User: The target is the regulatory protein RecX from Serratia.

Target sequence: MISYCYQHNWLDDRRFANSFIASRSRKGYGAQRIRSELMQKGVDKEIVQDALAECEIDWCEQAREIALRKFGDPLPVEWKEKAKVLRYLLYRGFFQEEIQSIYRDFAQ

Starting binder sequence: QSFEESPLREFYLFLREARREGKFGSKEEAERVAIEFVKGLAPYLDRSDEEAEREGKSMVDSAFSQ

A model of the two together, with the target as the first chain:
Amino acid sequence: MISYCYQHNWLDDRRFANSFIASRSRKGYGAQRIRSELMQKGVDKEIVQDALAECEIDWCEQAREIALRKFGDPLPVEWKEKAKVLRYLLYRGFFQEEIQSIYRDFAQ
Amino acid sequence: QSFEESPLREFYLFLREARREGKFGSKEEAERVAIEFVKGLAPYLDRSDEEAEREGKSMVDSAFSQ
């Protein structure tokens, strides 16, 4: 009885996490922000971790798309303007590696 | 959470690279950029404006003392 109820609640939280990740990623938020928001909503840390690890979202491409939409193509290269791009993407919850991949591709 | 240090560390590394490359027009310019950076992340970092000012200046001081 108790085990069934616990597992059922875990599955409900997992379904919520999956739907939340899909919705927030479409709005241009990164995995770190989505993780924080899910935990603030009370979803267990391991459920959040598993849901993010199993999603098929390309976070580097997401960061690239949102940065180009906000700042234009090409992205700025002057250091003070690059700091604004970095701030924006970190605010949206993207990781350093995802952000740096944008500029490596541009330098190519 | 475990990632709350990461945005400030990333920005500090960015500042240090910019200093090494001679990109700062002045220390005051770098301070303004750093303060605006931390303020822009205030909800994410749980920082007041006063804390953001202190942290921004501290990061620039550290980059200049290298």

Expert: Every structure and binding outcome here comes from computation, with no experimental measurement behind it.

User: Could G40S cost the binder some of its grip on the target?

Expert: Yes, the predicted grip loosens sharply. Gly40, in the binder's second helix, only grazes the target's Arg87 and Tyr91, yet the serine mutant has no reliable modelled placement. The helix may lie too close to the target here to admit even a small side chain. The starting design remains the incumbent.

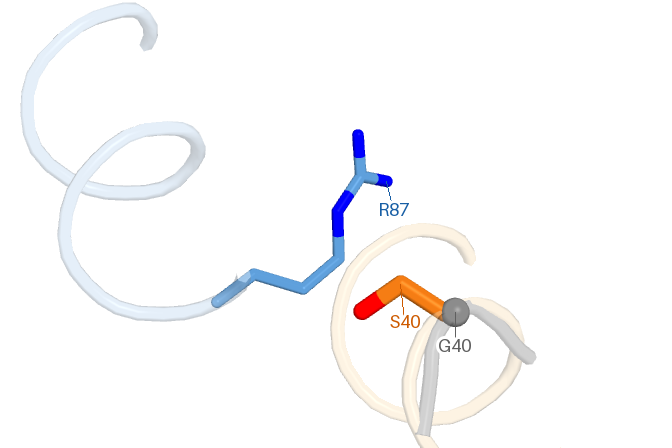
G40S on the earlier design's pose near target Arg87, with the old side chain gray, the new one orange and target residues blue. Here and below, any dashes link polar atoms that lie close in one sampled model; only those that persist from model to model count as bonds in the text.

User: Label the F14A mutant as gain, loss or neutral for binding.

Expert: A large predicted loss. Phe14, in the binder's first helix, rests against the target's Trp79, Lys82, Ala83 and Leu86. With alanine, no dependable complex emerges, probably because a methyl group cannot cover the greasy patch that the ring fills.

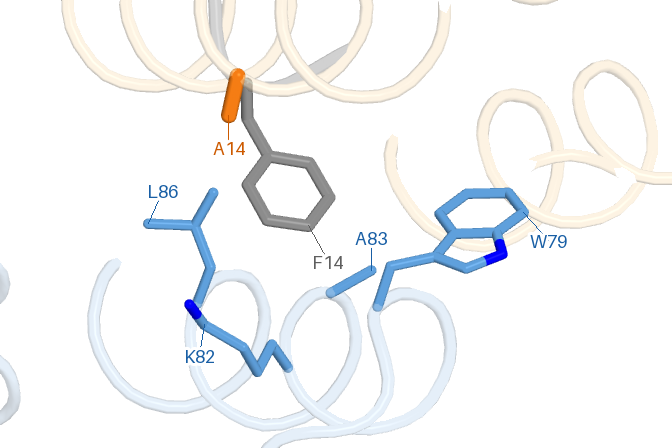
F14A on the earlier design's pose, with target Trp79, Lys82, Ala83 and Leu86.

User: Does Q1W/F3N disrupt the binder's association with the target?

Expert: No, predicted association is about the same. Both swaps fall in the binder's opening loop. Gln1 brushes the target's Arg35, and Trp1 brushes Gln32 instead. Phe3 leans on Arg35, whereas Asn3 finds no lasting partner. These contacts seem dispensable in this design, and the incumbent stays.

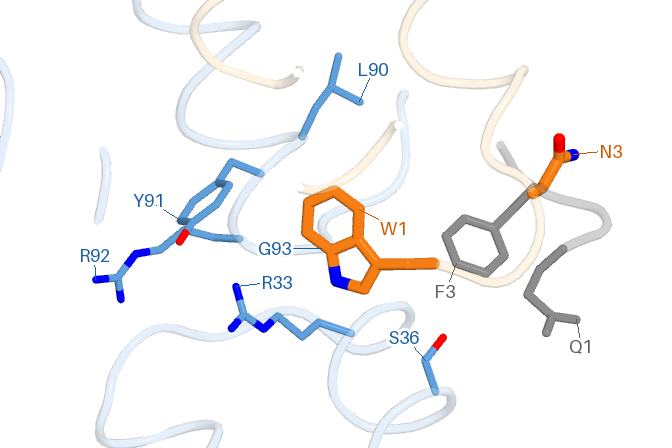
Q1W/F3N, with the old binder laid onto the new pose near target Arg33, Ser36, Leu90 and Tyr91.

User: Thinking about E29D for the binder. Worth it?

Expert: Probably not; binding is predicted to fall. Glu29, in the second helix, forms a salt bridge with the target's Lys80 and also lies against Trp79 and Lys80. Aspartate, one carbon shorter, keeps the bridge but loses the packing. That suggests glutamate's length matters along with its charge.

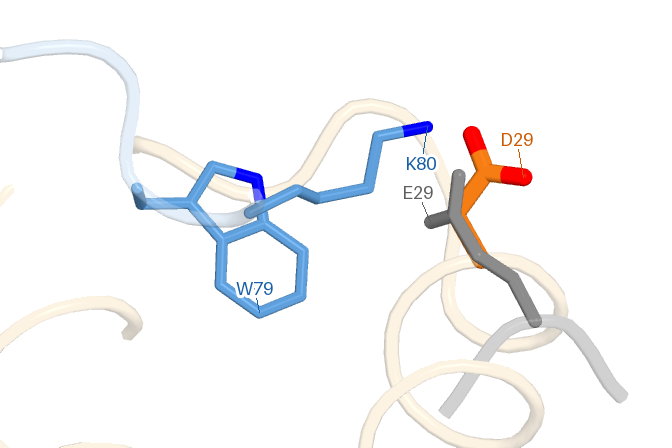
E29D beside target Trp79 and Lys80.

User: In what direction, if any, would Y44D move binding?

Expert: Neither way; predicted binding stays about level. Neither tyrosine nor aspartate at this second-helix position holds a consistent contact with the target. Elsewhere, the binder's Phe3 picks up the target's Phe95 while Leu41 lets go of Tyr91. The swap is not kept.

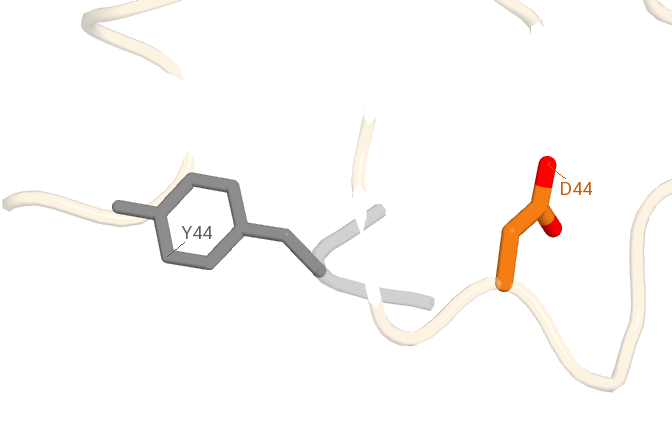
Y44D, with the old binder laid onto the new pose and no target residue close enough to draw.

User: Could F11Y/F37L weaken the binder's hold?

Expert: Yes, the predicted hold is far weaker, and the binder's position becomes uncertain. Phe11, in the first helix, only skims the target's Ala83 and Leu86, while Phe37, in the second, presses on Leu86, Arg87 and Leu90. Leucine may underfill that site, or tyrosine may bury a hydroxyl without a partner. Since the swaps come together, neither can be singled out.

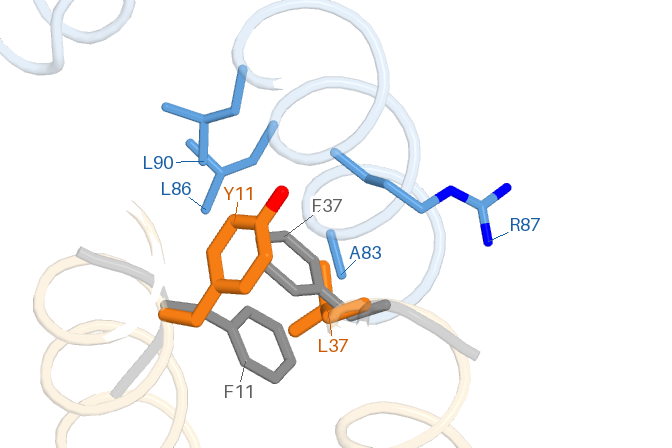
F11Y/F37L on the earlier design's pose, with target Ala83, Leu86, Arg87 and Leu90.

User: Is E29A a gain, a loss or neutral?

Expert: A predicted loss. Alanine gives up both Glu29's salt bridge to the target's Lys80 and its packing on Trp79 and Lys80, and the binder settles in a different pose. Together with the aspartate result, this points to a need for a side chain long enough to lie along those residues.

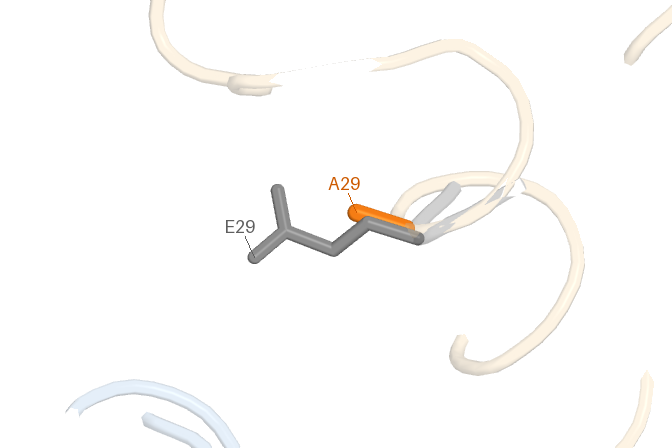
E29A, with the old binder laid onto the new pose and no target residue within drawing range.

User: Does Q1D/K23F disrupt association?

Expert: Yes, severely, according to the prediction, which yields no trustworthy arrangement of the pair. Gln1 has only a glancing contact with the target's Arg35. Lys23, in the loop after the binder's first helix, lies against the target's Trp79 and makes a backbone hydrogen bond with it. Lys23 has more to lose, making it the likelier cause, but this mutant does not separate the two swaps.

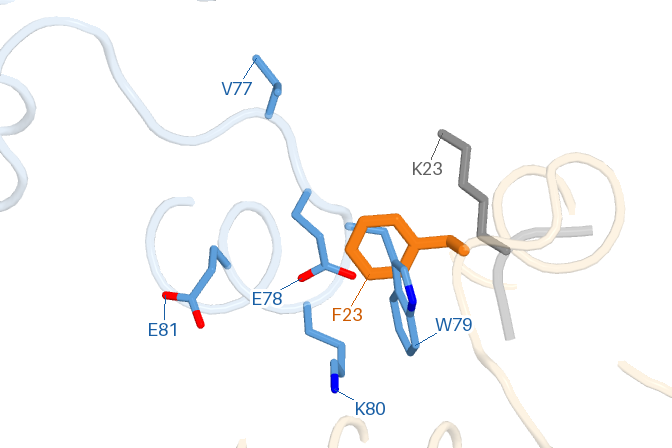
K23F on the earlier design's pose, beside target Glu78, Trp79, Lys80 and Glu81.

User: What about L41A? Worth making?

Expert: Probably not; binding is predicted to drop steeply. Leu41, in the second helix, nestles against the target's Arg87 and Tyr91, and the alanine mutant cannot be docked with any certainty. Leucine presumably supplies the nonpolar bulk to meet the arginine's carbon chain and the tyrosine's ring.

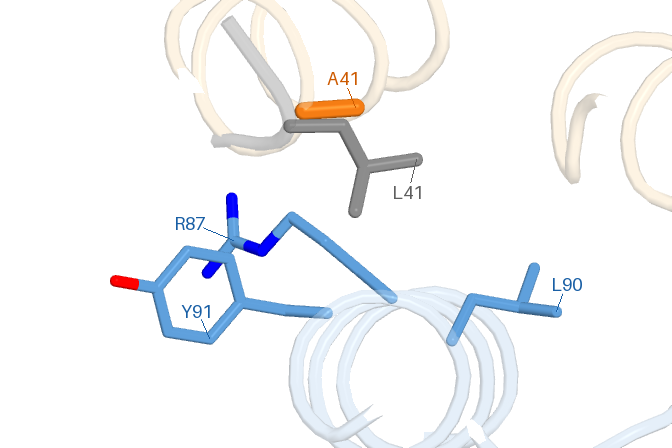
L41A on the earlier design's pose, with target Arg87, Leu90 and Tyr91.

User: Which way, if any, would E10V move binding?

Expert: Upward, by a large predicted margin. Glu10, in the first helix, touches and hydrogen-bonds to the target's Gln96. Valine gives up that bond but keeps the packing and adds the target's Leu90. The binder's Glu5 also engages, making a backbone hydrogen bond with Gln32, resting on Phe95 and bonding to the backbone of Gln96. A compact nonpolar group likely suits the edge of Leu90 better than a charge, and may let the opening loop settle. This mutant becomes the incumbent.

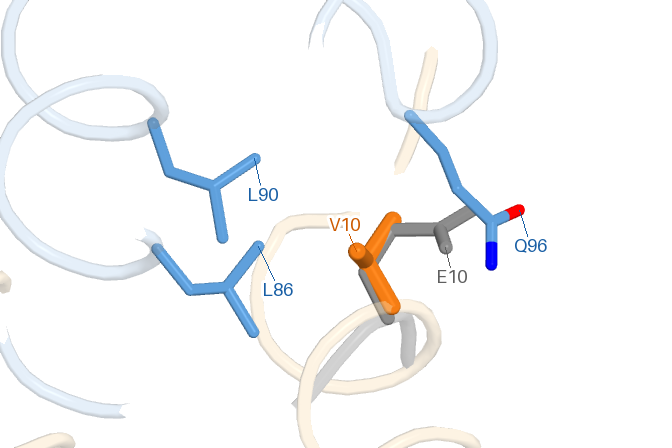
E10V among target Leu86, Leu90 and Gln96.

User: Could F24A cost the new incumbent some grip?

Expert: Yes, the modelled grip loosens. Phe24, in the loop between the first two helices, sits against the target's Trp79. Alanine still touches it, and the binder's Leu15 joins in, but Lys23 and Glu29 both stop packing on that tryptophan. The phenyl ring may help organize the whole cradle around Trp79.

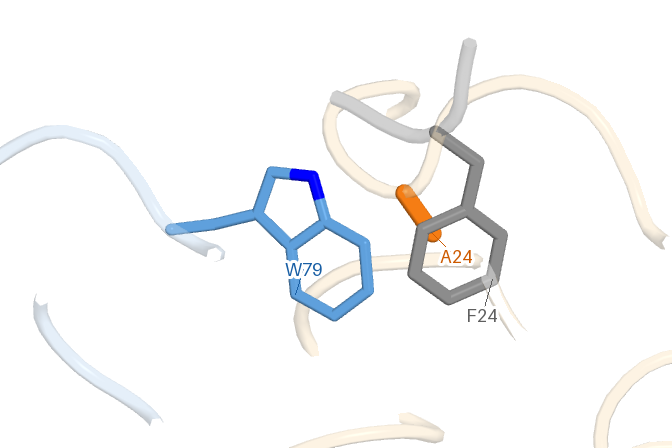
F24A next to target Trp79.

User: How would you label Y44L/K57R: gain, loss or neutral?

Expert: A predicted gain. In the incumbent, Tyr44 now reaches the target's Tyr91, and leucine keeps that contact. Position 57, in the third helix, has no persistent target contact as lysine or arginine. The binder's Phe37 additionally reaches Ala83, which may reflect a snugger seating of the second helix. Neither swap can take the credit alone, and both join E10V in the incumbent.

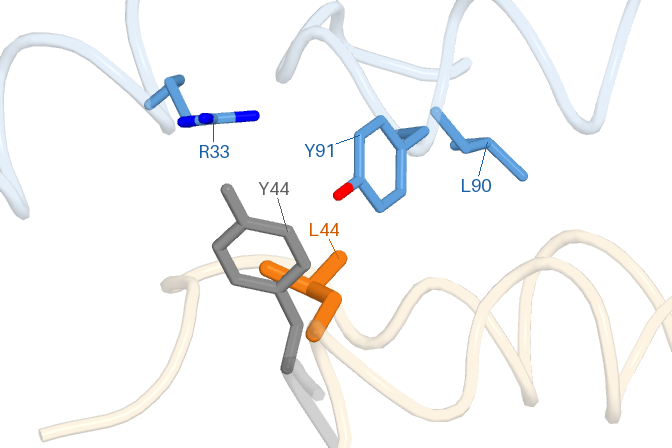
Y44L with target Arg33, Leu90 and Tyr91.

User: Does F37Y disrupt association with the target?

Expert: Yes, predicted association suffers badly, with no convincing bound structure. The binder's Phe37 is surrounded by the target's Ala83, Leu86, Arg87 and Leu90. Tyrosine adds only a hydroxyl, so the site probably lacks either the room or a hydrogen-bond partner for it.

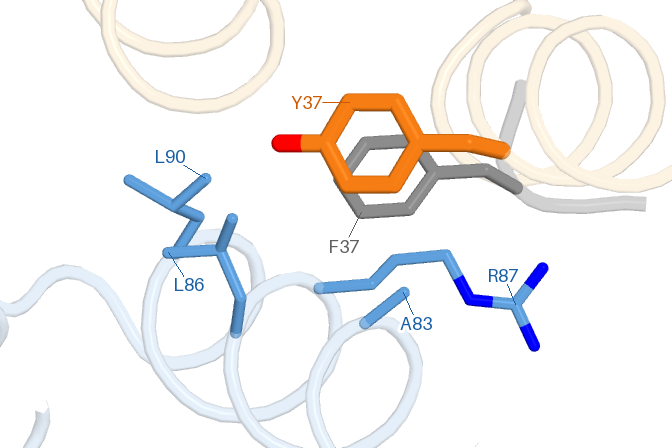
F37Y amid target Ala83, Leu86, Arg87 and Leu90.

User: I'm considering F14N. Is it worth it?

Expert: Probably not; weaker binding is expected. Of Phe14's four target partners, asparagine keeps only Leu86, though it adds a hydrogen bond to Gln96. The binder's Phe11 and Ala18 move onto Trp79, but Lys23 loses its backbone bond there and Glu29 no longer packs on Trp79 or Lys80. As with alanine, a smaller residue seems unable to replace the ring's broad nonpolar surface.

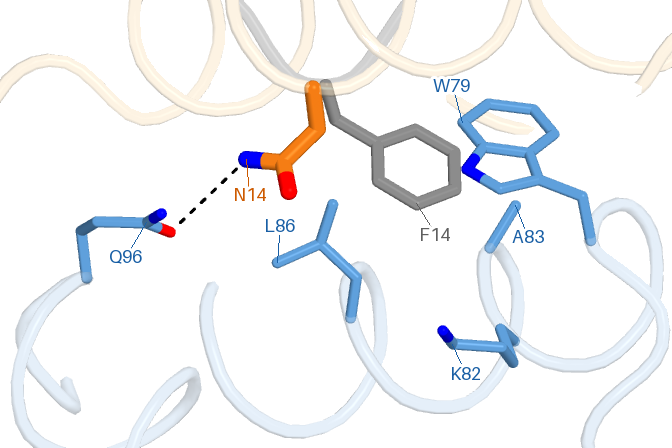
F14N with target Trp79, Lys82, Ala83, Leu86 and Gln96.

User: In what direction, if any, does E17Q take binding?

Expert: Downward, in the prediction. Glu17, in the first helix, has no regular partner on the target, whereas glutamine meets Phe106 and Ala107 near the end of the target chain. Meanwhile, the binder's Glu4 and Glu5 lose their backbone bonds with Gln32, and Glu5 loses its bond to the backbone of Gln96. The new contacts apparently fail to repay those losses, though why the distant loop responds is unclear.

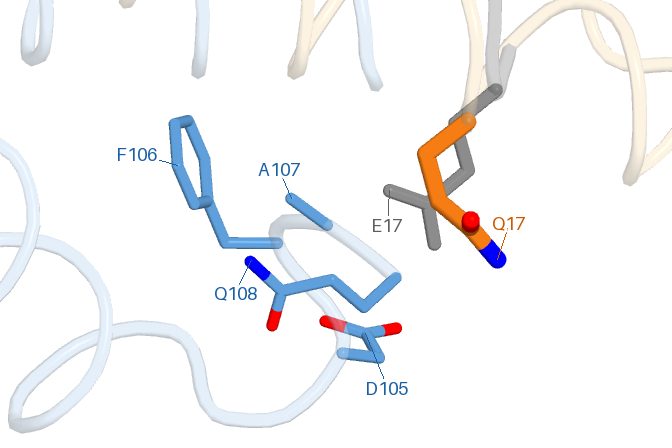
E17Q near target Asp105, Phe106, Ala107 and Gln108.

User: Could P7A/F37Y loosen the binder's grip?

Expert: Yes, the computed grip is far looser, and no binding mode is well supported. Pro7, at the start of the first helix, lies on the target's Leu90, which Phe37 also touches. F37Y alone already does comparable damage, so this mutant says little about whether proline is needed.

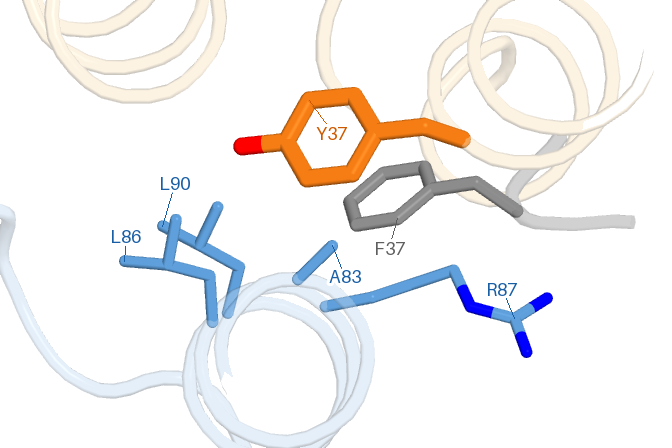
The F37Y swap of this pair, with target Ala83, Leu86, Arg87 and Leu90.

User: Gain, loss or neutral for K23E/F37Y?

Expert: A heavy predicted loss, with the binder's placement again unresolved. The swaps alter both Lys23, beside the target's Trp79, and Phe37, in the site lined by Ala83, Leu86, Arg87 and Leu90. The tyrosine is enough to account for the result, so the glutamate cannot be judged from this pair.

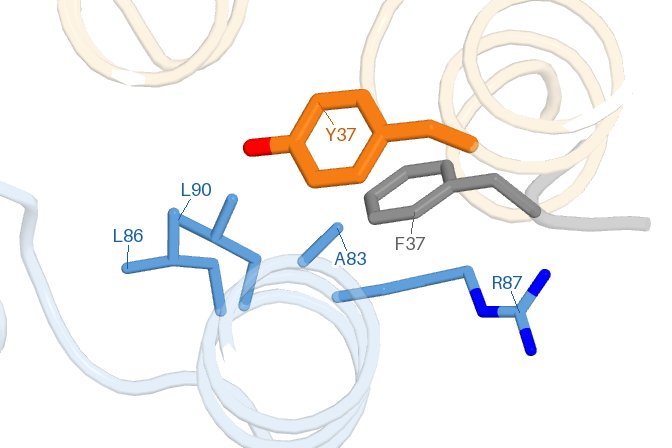
The F37Y swap of this mutant, shown against target Ala83, Leu86, Arg87 and Leu90.

User: Does S6E disrupt the association?

Expert: Yes, it is predicted to weaken. Ser6, just before the first helix, makes no sustained target contact. Glutamate reaches the target's Phe95, but the binder's Phe3 leaves Arg33, and Glu4 and Glu5 lose their backbone bonds with Gln32. Serine often caps the start of a helix, so replacing it may unsettle the loop leading in.

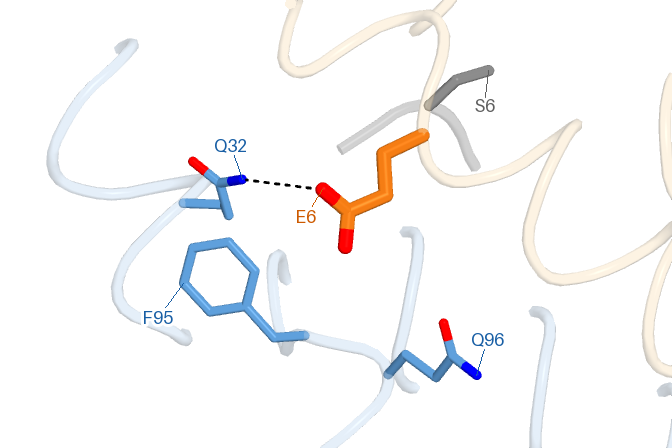
S6E near target Gln32, Phe95 and Gln96.

User: Thinking about K23E by itself. Worth it?

Expert: Probably not; a large fall in binding is predicted. Glutamate keeps both the packing and the backbone bond with the target's Trp79, so the local contacts do not explain it. Farther off, the binder's Pro7, Val10 and Leu13 gain the target's Phe95, Phe106 and Ala107 respectively, while Val10 leaves Gln96 and Glu5 loses its bonds to Gln32 and Gln96. One possibility is that a positive charge suits the nearby target residues Glu78 and Glu81, which would also fit the mutant containing K23F.

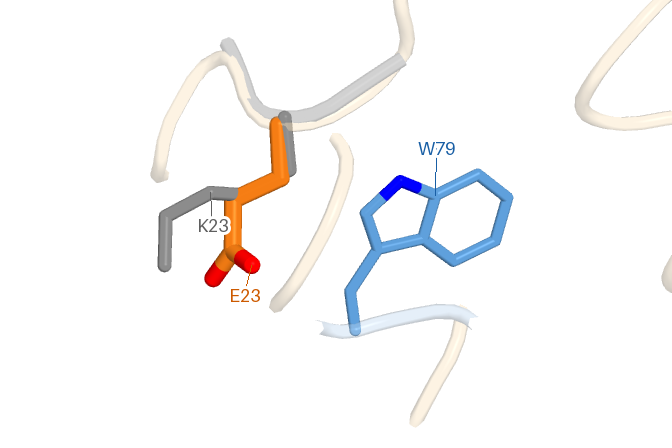
K23E beside target Trp79.

User: Which design is best overall, and what does this target want from a binder?

Expert: The best is the incumbent carrying E10V/Y44L/K57R, predicted to bind far better than the starting design, with a confidently modelled interface.

Final sequence: QSFEESPLRVFYLFLREARREGKFGSKEEAERVAIEFVKGLAPLLDRSDEEAEREGRSMVDSAFSQ

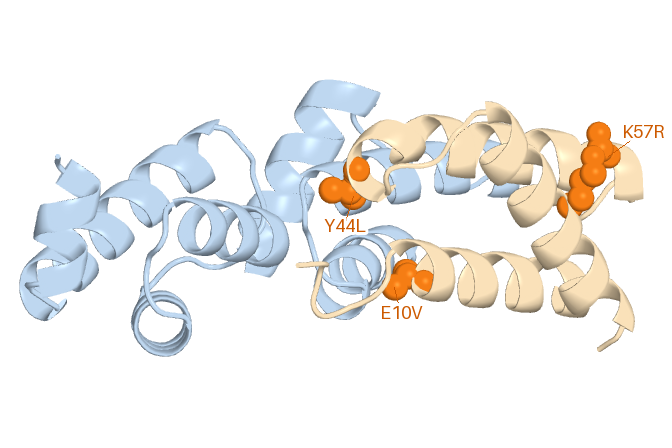
The whole final complex, with the target pale blue, the binder pale orange and side chains that differ from the start as orange spheres.

The predictions favor nonpolar coverage of the target's helical face from Trp79 to Tyr91. On the binder, that means phenylalanine at 14 and 37, leucine at 41 and a compact hydrophobic residue such as valine at 10, beside the target's Leu90. Glycine at 40 appears to leave room for close approach. Leu44 with Arg57 is favored as a pair.

Around the target's Trp79 and Lys80, the models prefer the binder's Lys23, the ring of Phe24 and the full length of Glu29, with Val33 packing alongside. At the other end, the better designs have Glu5 hydrogen-bonded to the target's Gln32 and Gln96, an arrangement best preserved with Ser6 and Glu17 left alone.

The predictions argue against shrinking the main packing residues, adding a hydroxyl at 37, or putting serine at 40 or glutamate at 23. They also disfavor gaining peripheral contacts with the target's Phe95, Phe106 or Ala107 at the expense of the opening loop's hydrogen bonds.